# Designing an antibody Fv against a Nannocystis Roadblock/LC7 protein

The target is a Roadblock/LC7 domain-containing protein from Nannocystis: MTHERRQDRSENPWTAGDLYLRAVAQRTGLEHLTLATREGLYLSGTGDKELANRVAAVAPLYVEEPAALRAGLIEELTDGQPMQVWRVTVRNRPFYLIGFGALTDMSEEVQHAFDRIFARPAPRTSN

The starting Fv, with its heavy and light chains each numbered sequentially: VH: QVQLVQSGAEVKKPGSSVKVSCKASGYTSPAQNASWVRQAPGQGLEYLGIIIIQWGLTNYNEKFKGRVTITADKSTSTAYMELSSLRSEDTAVYYCARFFHASDDDTTDRDVWGQGTMVTVSS VL: DVVMTQSPLSLPVTLGQPASISCRSSQSLKKSNGYTFLYWFQQRPGQSPRRLIYEVSNRDSGVPDRFSGSGSGTDFTLKISRVEAEDVGVYYCMQPTISPSTFGQGTKLEIK

Co-folded model of the target and the binder:
């Protein structure tokens, strides 16, 4: 059953991305998860999509160049909720994962849950 | 192979304004932000500000005290930097940049810079 | 503003010798979450800058492994283990953490 949910009629992986993020949220306790490209484009999320698009757009700056964000911008955007952004890998491609509701250090649990749910098959050509 | 292509060199008189454009090309995704940095001849780099293009949100270096305005046209993926009340010390190469950009193969996280636009302020 | 102070400002080096560039910030660049952000850029003659190092010590893709970054808090170092002719240019540290982003003065590396 779990395997079938992940493959959902063989559609592209981003169609199933919301289900994967819900599983990550359940294992980690994080809320309002959003997966975004390194350019800040929304891919998948568990929360409000208009908010998710906005947080996706600021995520690269929040992580890589926080000086670019004026004081108070994140607070205005999230209506005062704490926000965290992690660099993550999906199928050997780098992305940002954004979560709300609790401050969590980057931890093995977040990375392990993410890897476990979004795992890419080992490369077969490198044997 | 995303490129940031900037408008050409400008010669300006003191007290006037200059507007430099920066267009993303060679890639289909909308540009999400653009930063502006300048470099006076023989001098170092100086940060001017940034725009988050999709939302029109800006943050400026206070040093420029309202002389700099950064705008964008998201339909053309073009950012603009306008500097007003020009002085001779504003003579510089002006760069647009994105300090973090995934390549098309999505295996790297690199910076991308425009080629620079020389602005010369002289009477 | 955070002042970034580089030393030396001029660095003549014989080919194959190591080089070391110091960058000091006027306040700590360590975030409350434990991360420290400090970039190193290279600008070759006549070219736009290019990032070499992000987050203190991580090399960007395509940057040779003879480049390394280190440091913490307020003191940071870029090292080149064996200088090659293509390394000629100006090197800048940059803090992207505290608004506005600020650069060091630059260190001009030359082959003597």

All structures here are modeled, and every effect on binding is an estimate that no experiment has tested.

Candidate 1. Heavy I50R/light T97D is predicted to impair binding severely. In the starting design, heavy I50 rests against target L61 and A68, and light T97 shares a backbone hydrogen bond with target A67. The mutant cannot be placed reliably on the target. A long, charged arginine probably suits that nonpolar patch poorly, though either mutation could be responsible.

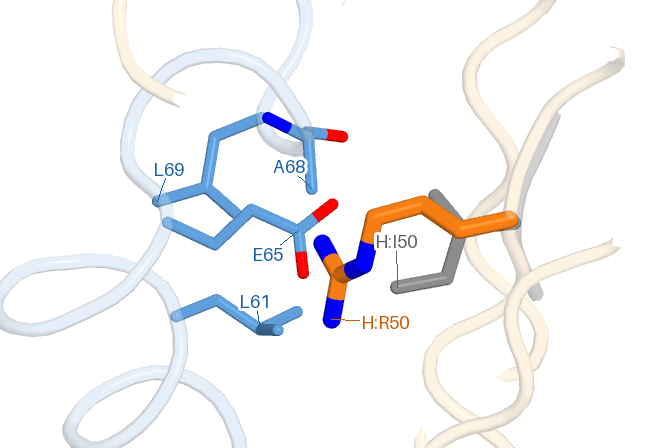
Heavy I50R laid onto the earlier pose near target L61, E65 and A68, with the old side chain gray, the new one orange and target residues blue. Each close-up shows one of several predicted models, with close polar atoms joined by dashes; some don't hold up in repeat predictions, and the text doesn't count them.

Candidate 2. Light I98H is expected to leave affinity about the same. Isoleucine and histidine both only graze target A67, which suggests that this CDR-L3 side chain contributes little. The starting design remains the running best.

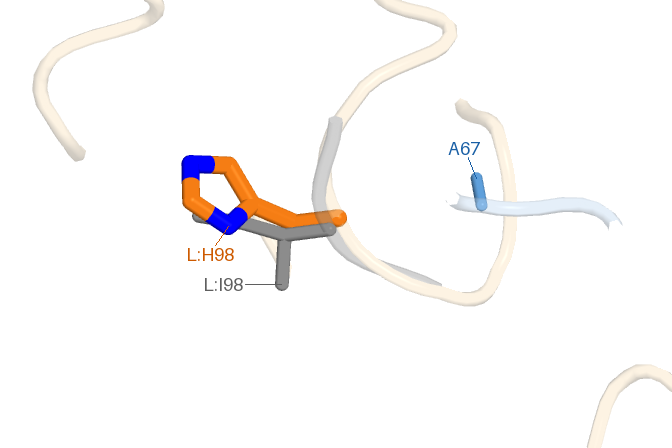
Light I98H beside target A67.

Candidate 3. Heavy N33E is computed to be highly unfavorable. The CDR-H1 asparagine makes only glancing contact with target L61, yet glutamate leaves the Fv without a dependable pose. One possible cause is a negative charge brought close to both that leucine and the acidic target E65.

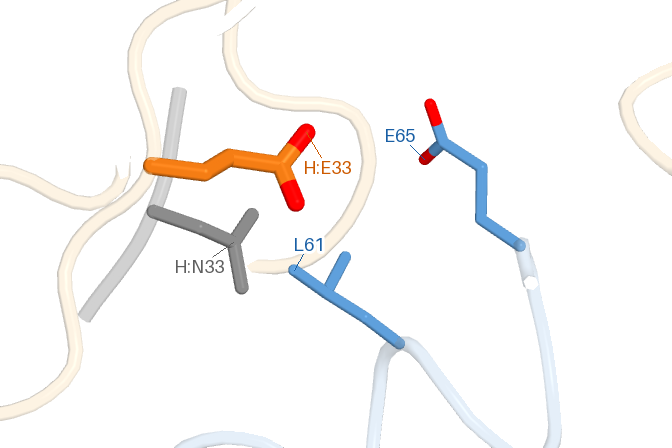
Heavy N33E with target L61 and E65.

Candidate 4. Light Y54E, in the framework, is predicted to be neutral and is not kept. The tyrosine hardly reaches target R87, whereas glutamate forms a salt bridge with target R38. It also sits near the negative charge of target E64, so attraction and repulsion may cancel, although several contacts shift elsewhere too.

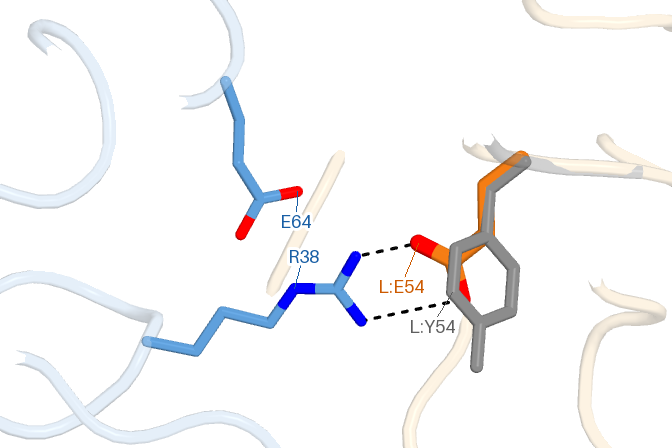
Light Y54E near target R38 and E64, with the old binder laid onto the new pose.

Candidate 5. Heavy N59E is expected to reduce affinity sharply. The CDR-H2 asparagine hydrogen-bonds to the backbone of target A67 and A68 and lies against target R70. With glutamate, no convincing pose emerges despite that nearby positive charge. An amide can donate hydrogen bonds and a carboxylate cannot, which may be why this stretch of backbone prefers asparagine.

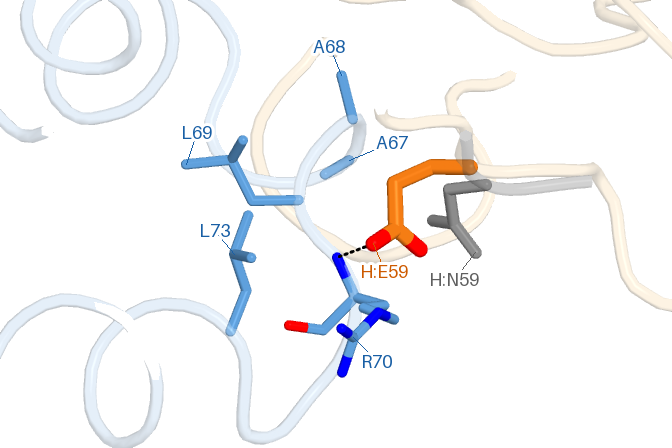
Heavy N59E with target A67, A68 and R70.

Candidate 6. Light P96V is predicted to improve binding and gives a new running best. Like proline, valine sits against target E65 and makes a backbone hydrogen bond with target A67. Elsewhere, contacts are lost, including the hydrogen bonds from heavy Y47 to target E65 and from light T97 to target A67. The contacts do not explain the gain.

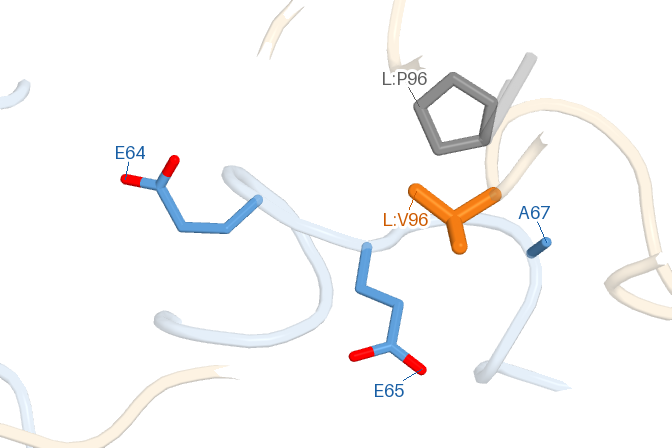
Light P96V with target E64, E65 and A67.

Candidate 7. Heavy L57F/heavy F99W is computed to be unfavorable relative to the running best. Heavy F57 keeps leucine's contact with target L73 and adds target L69 and R70, but heavy W99 loses most of phenylalanine's packing against target E65. Tryptophan may fit poorly in this part of CDR-H3, though the two effects cannot be separated.

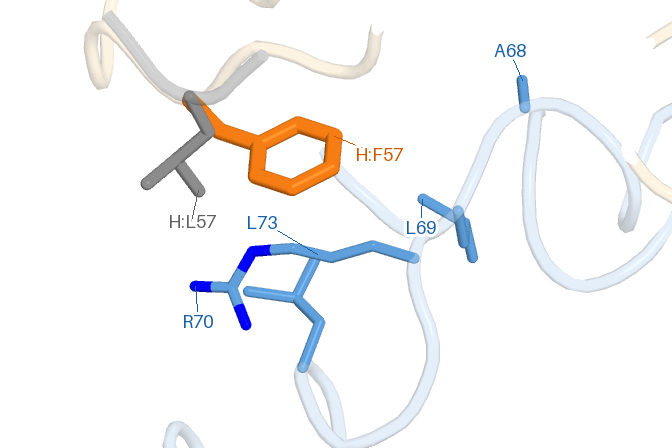
Heavy L57F with target L69, R70 and L73.

Candidate 8. Heavy W55L is expected to enhance affinity, and it joins light P96V in the running best. The CDR-H2 tryptophan leans on target R54, while leucine reaches both R54 and A57 on the same target helix. The smaller, branched side chain seems to settle against the helix more easily than a broad, rigid ring.

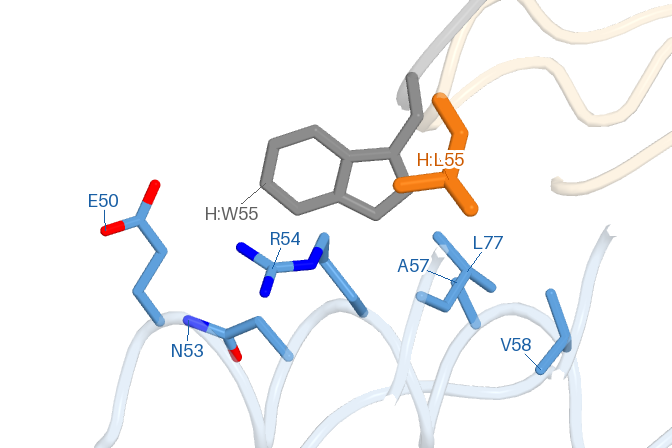
Heavy W55L with target residues including R54 and A57.

Candidate 9. With light F37N, predicted binding is essentially unchanged, and the running best stands. The CDR-L1 phenylalanine covers target V63, E64 and P66. Asparagine keeps the proline contact and hydrogen-bonds to the backbone of target V63, while light Y35 gains contact with target V63 and R87. These additions may make up for the missing ring.

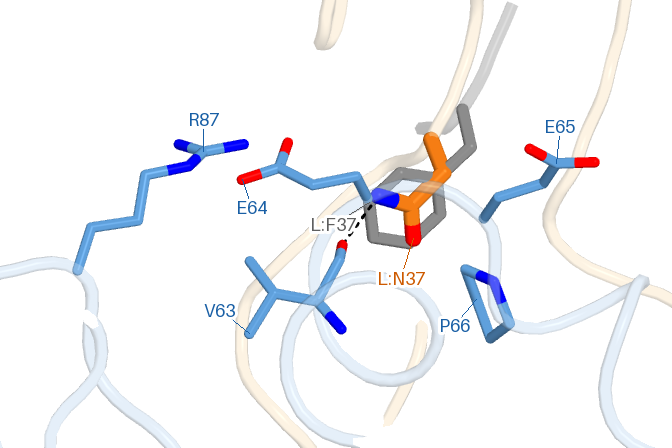
Light F37N with target V63, E64, P66 and R87.

Candidate 10. Heavy Q54H/light V96T is predicted to impair binding greatly. Heavy H54 still touches target A57 but lacks glutamine's hydrogen bond to the backbone of target G40. Light T96 retains valine's contacts with target E65 and A67 while replacing a methyl group with a hydroxyl. The cost could come from the lost bond, from burying a polar group, or from both.

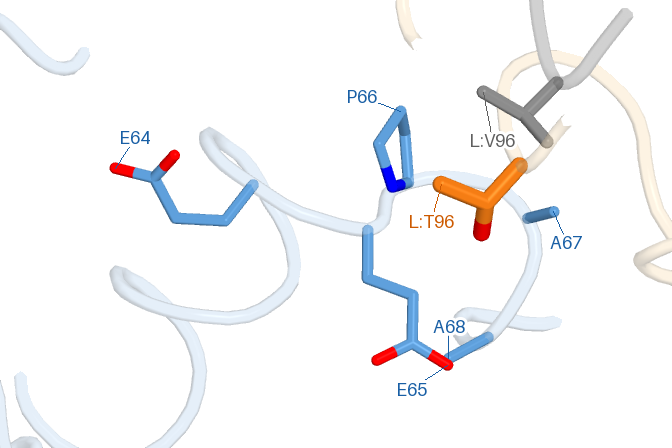
Light V96T with target E65, P66 and A67.

Candidate 11. Heavy H101Y/light E55R is computed to be neutral and is left behind. Neither residue at heavy 101 holds a lasting contact with the target. Light E55 forms a salt bridge with target R87, and arginine pairs instead with target E64 while facing repulsion from that former partner. With opposite charges so close together, this patch appears to accept either sign.

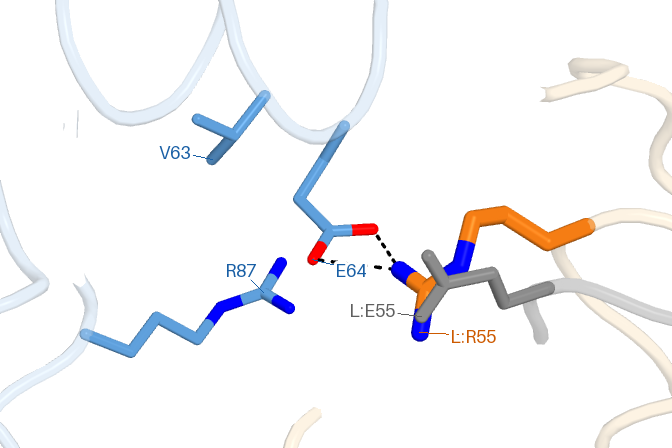
Light E55R with target V63, E64 and R87.

Candidate 12. Light Y39H has little effect on expected affinity, so the tyrosine stays. Its hydrogen bond to the backbone of target E64 disappears with the shorter histidine, which finds no consistent contact of its own. That bond appears to be dispensable.

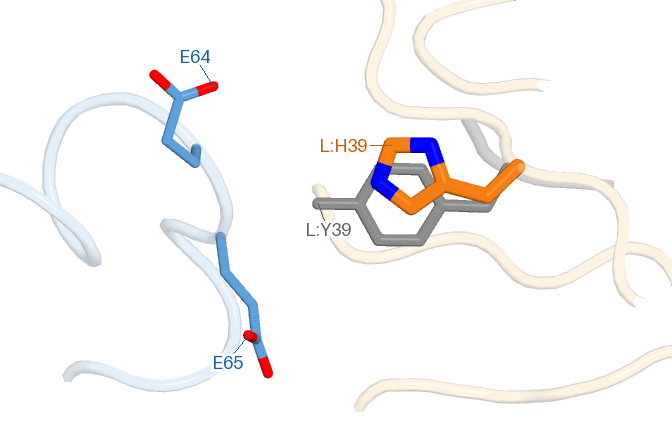
Light Y39H with target E64 and E65.

Candidate 13. For heavy D109N, binding is predicted to stay level with the running best, and the mutation is not adopted. The CDR-H3 aspartate forms a salt bridge with target R38, whereas asparagine has no regular partner. The bridge may earn little more than it costs to draw both charges away from water.

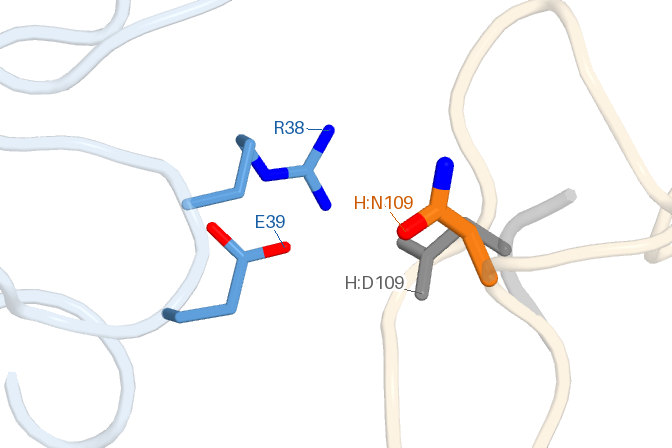
Heavy D109N with target R38 and E39.

Candidate 14. Heavy F100L/heavy D109Y is computed to be favorable, and both mutations enter the running best. Where heavy F100 meets only target E64, leucine also reaches target P60 and L61. Heavy Y109 gives up the salt bridge to lie against target R38 and E64, hydrogen-bonding to the arginine's backbone and to target Y96. Elsewhere, heavy D106 gains a salt bridge with target R93, and light Y39 loses its bond to target E64. Broader CDR-H3 packing plausibly explains the gain, but neither mutation can be credited alone.

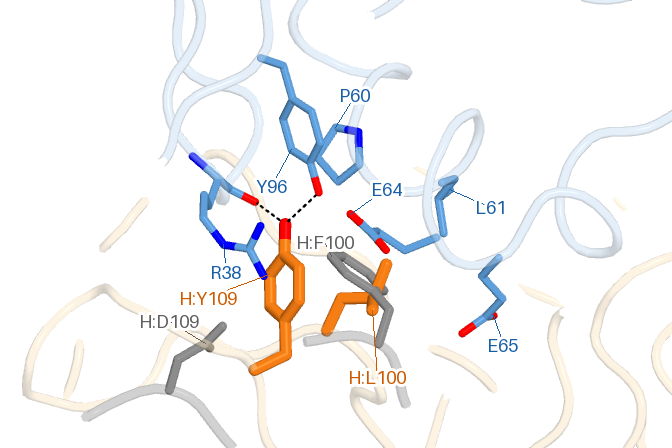
Heavy F100L/heavy D109Y with target R38, P60, L61, E64 and Y96.

Candidate 15. Heavy A102Y is expected neither to enhance nor to reduce affinity appreciably, and it is not retained. Alanine touches target E39, and tyrosine extends that contact to target R38 and P94. However, the salt bridge between heavy D106 and target R93 is lost, perhaps offsetting the extra packing.

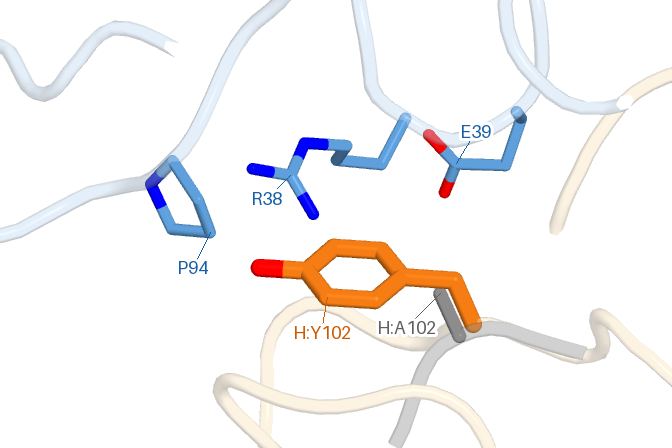
Heavy A102Y with target R38, E39 and P94.

The best design overall is candidate 14, which carries heavy W55L/F100L/D109Y and light P96V. It is predicted to bind far better than the starting Fv, and its interface is modeled with confidence.

The final sequence: VH: QVQLVQSGAEVKKPGSSVKVSCKASGYTSPAQNASWVRQAPGQGLEYLGIIIIQLGLTNYNEKFKGRVTITADKSTSTAYMELSSLRSEDTAVYYCARFLHASDDDTTYRDVWGQGTMVTVSS VL: DVVMTQSPLSLPVTLGQPASISCRSSQSLKKSNGYTFLYWFQQRPGQSPRRLIYEVSNRDSGVPDRFSGSGSGTDFTLKISRVEAEDVGVYYCMQVTISPSTFGQGTKLEIK

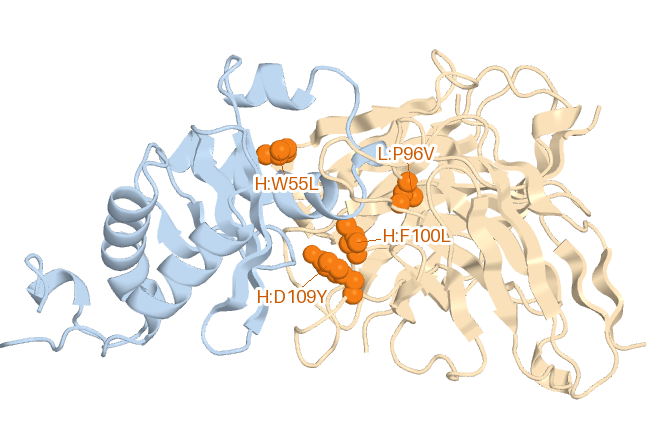
The final complex, with the target pale blue, the Fv pale orange and the side chains that differ from the start as orange spheres.

The predictions favor a binder that covers the target from P60 to A68 and reaches the neighboring loop around target R38. In the final model, heavy I50, I52 and L100 supply aliphatic side chains around target L61, while heavy F99 and light V96 rest against target E65. Heavy N59, light S99 and the backbone of light V96 hydrogen-bond to the target backbone around A67.

Fit appears to matter more than size. Leucine is preferred to tryptophan at heavy 55, valine to proline at light 96, and leucine at heavy 100 is favored together with tyrosine at heavy 109. Light 37, 39, 54 and 98 and heavy 102 tolerate the substitutions tried, and swapping or removing a salt bridge at light 55 or heavy 109 makes little predicted difference.

The main thing to avoid is new charge near the center of the interface: glutamate at heavy 33 or 59, or the pair heavy I50R/light T97D. The predictions also disfavor the bulkier heavy L57F/F99W and, more strongly, heavy Q54H/light V96T, each assessed only as a pair.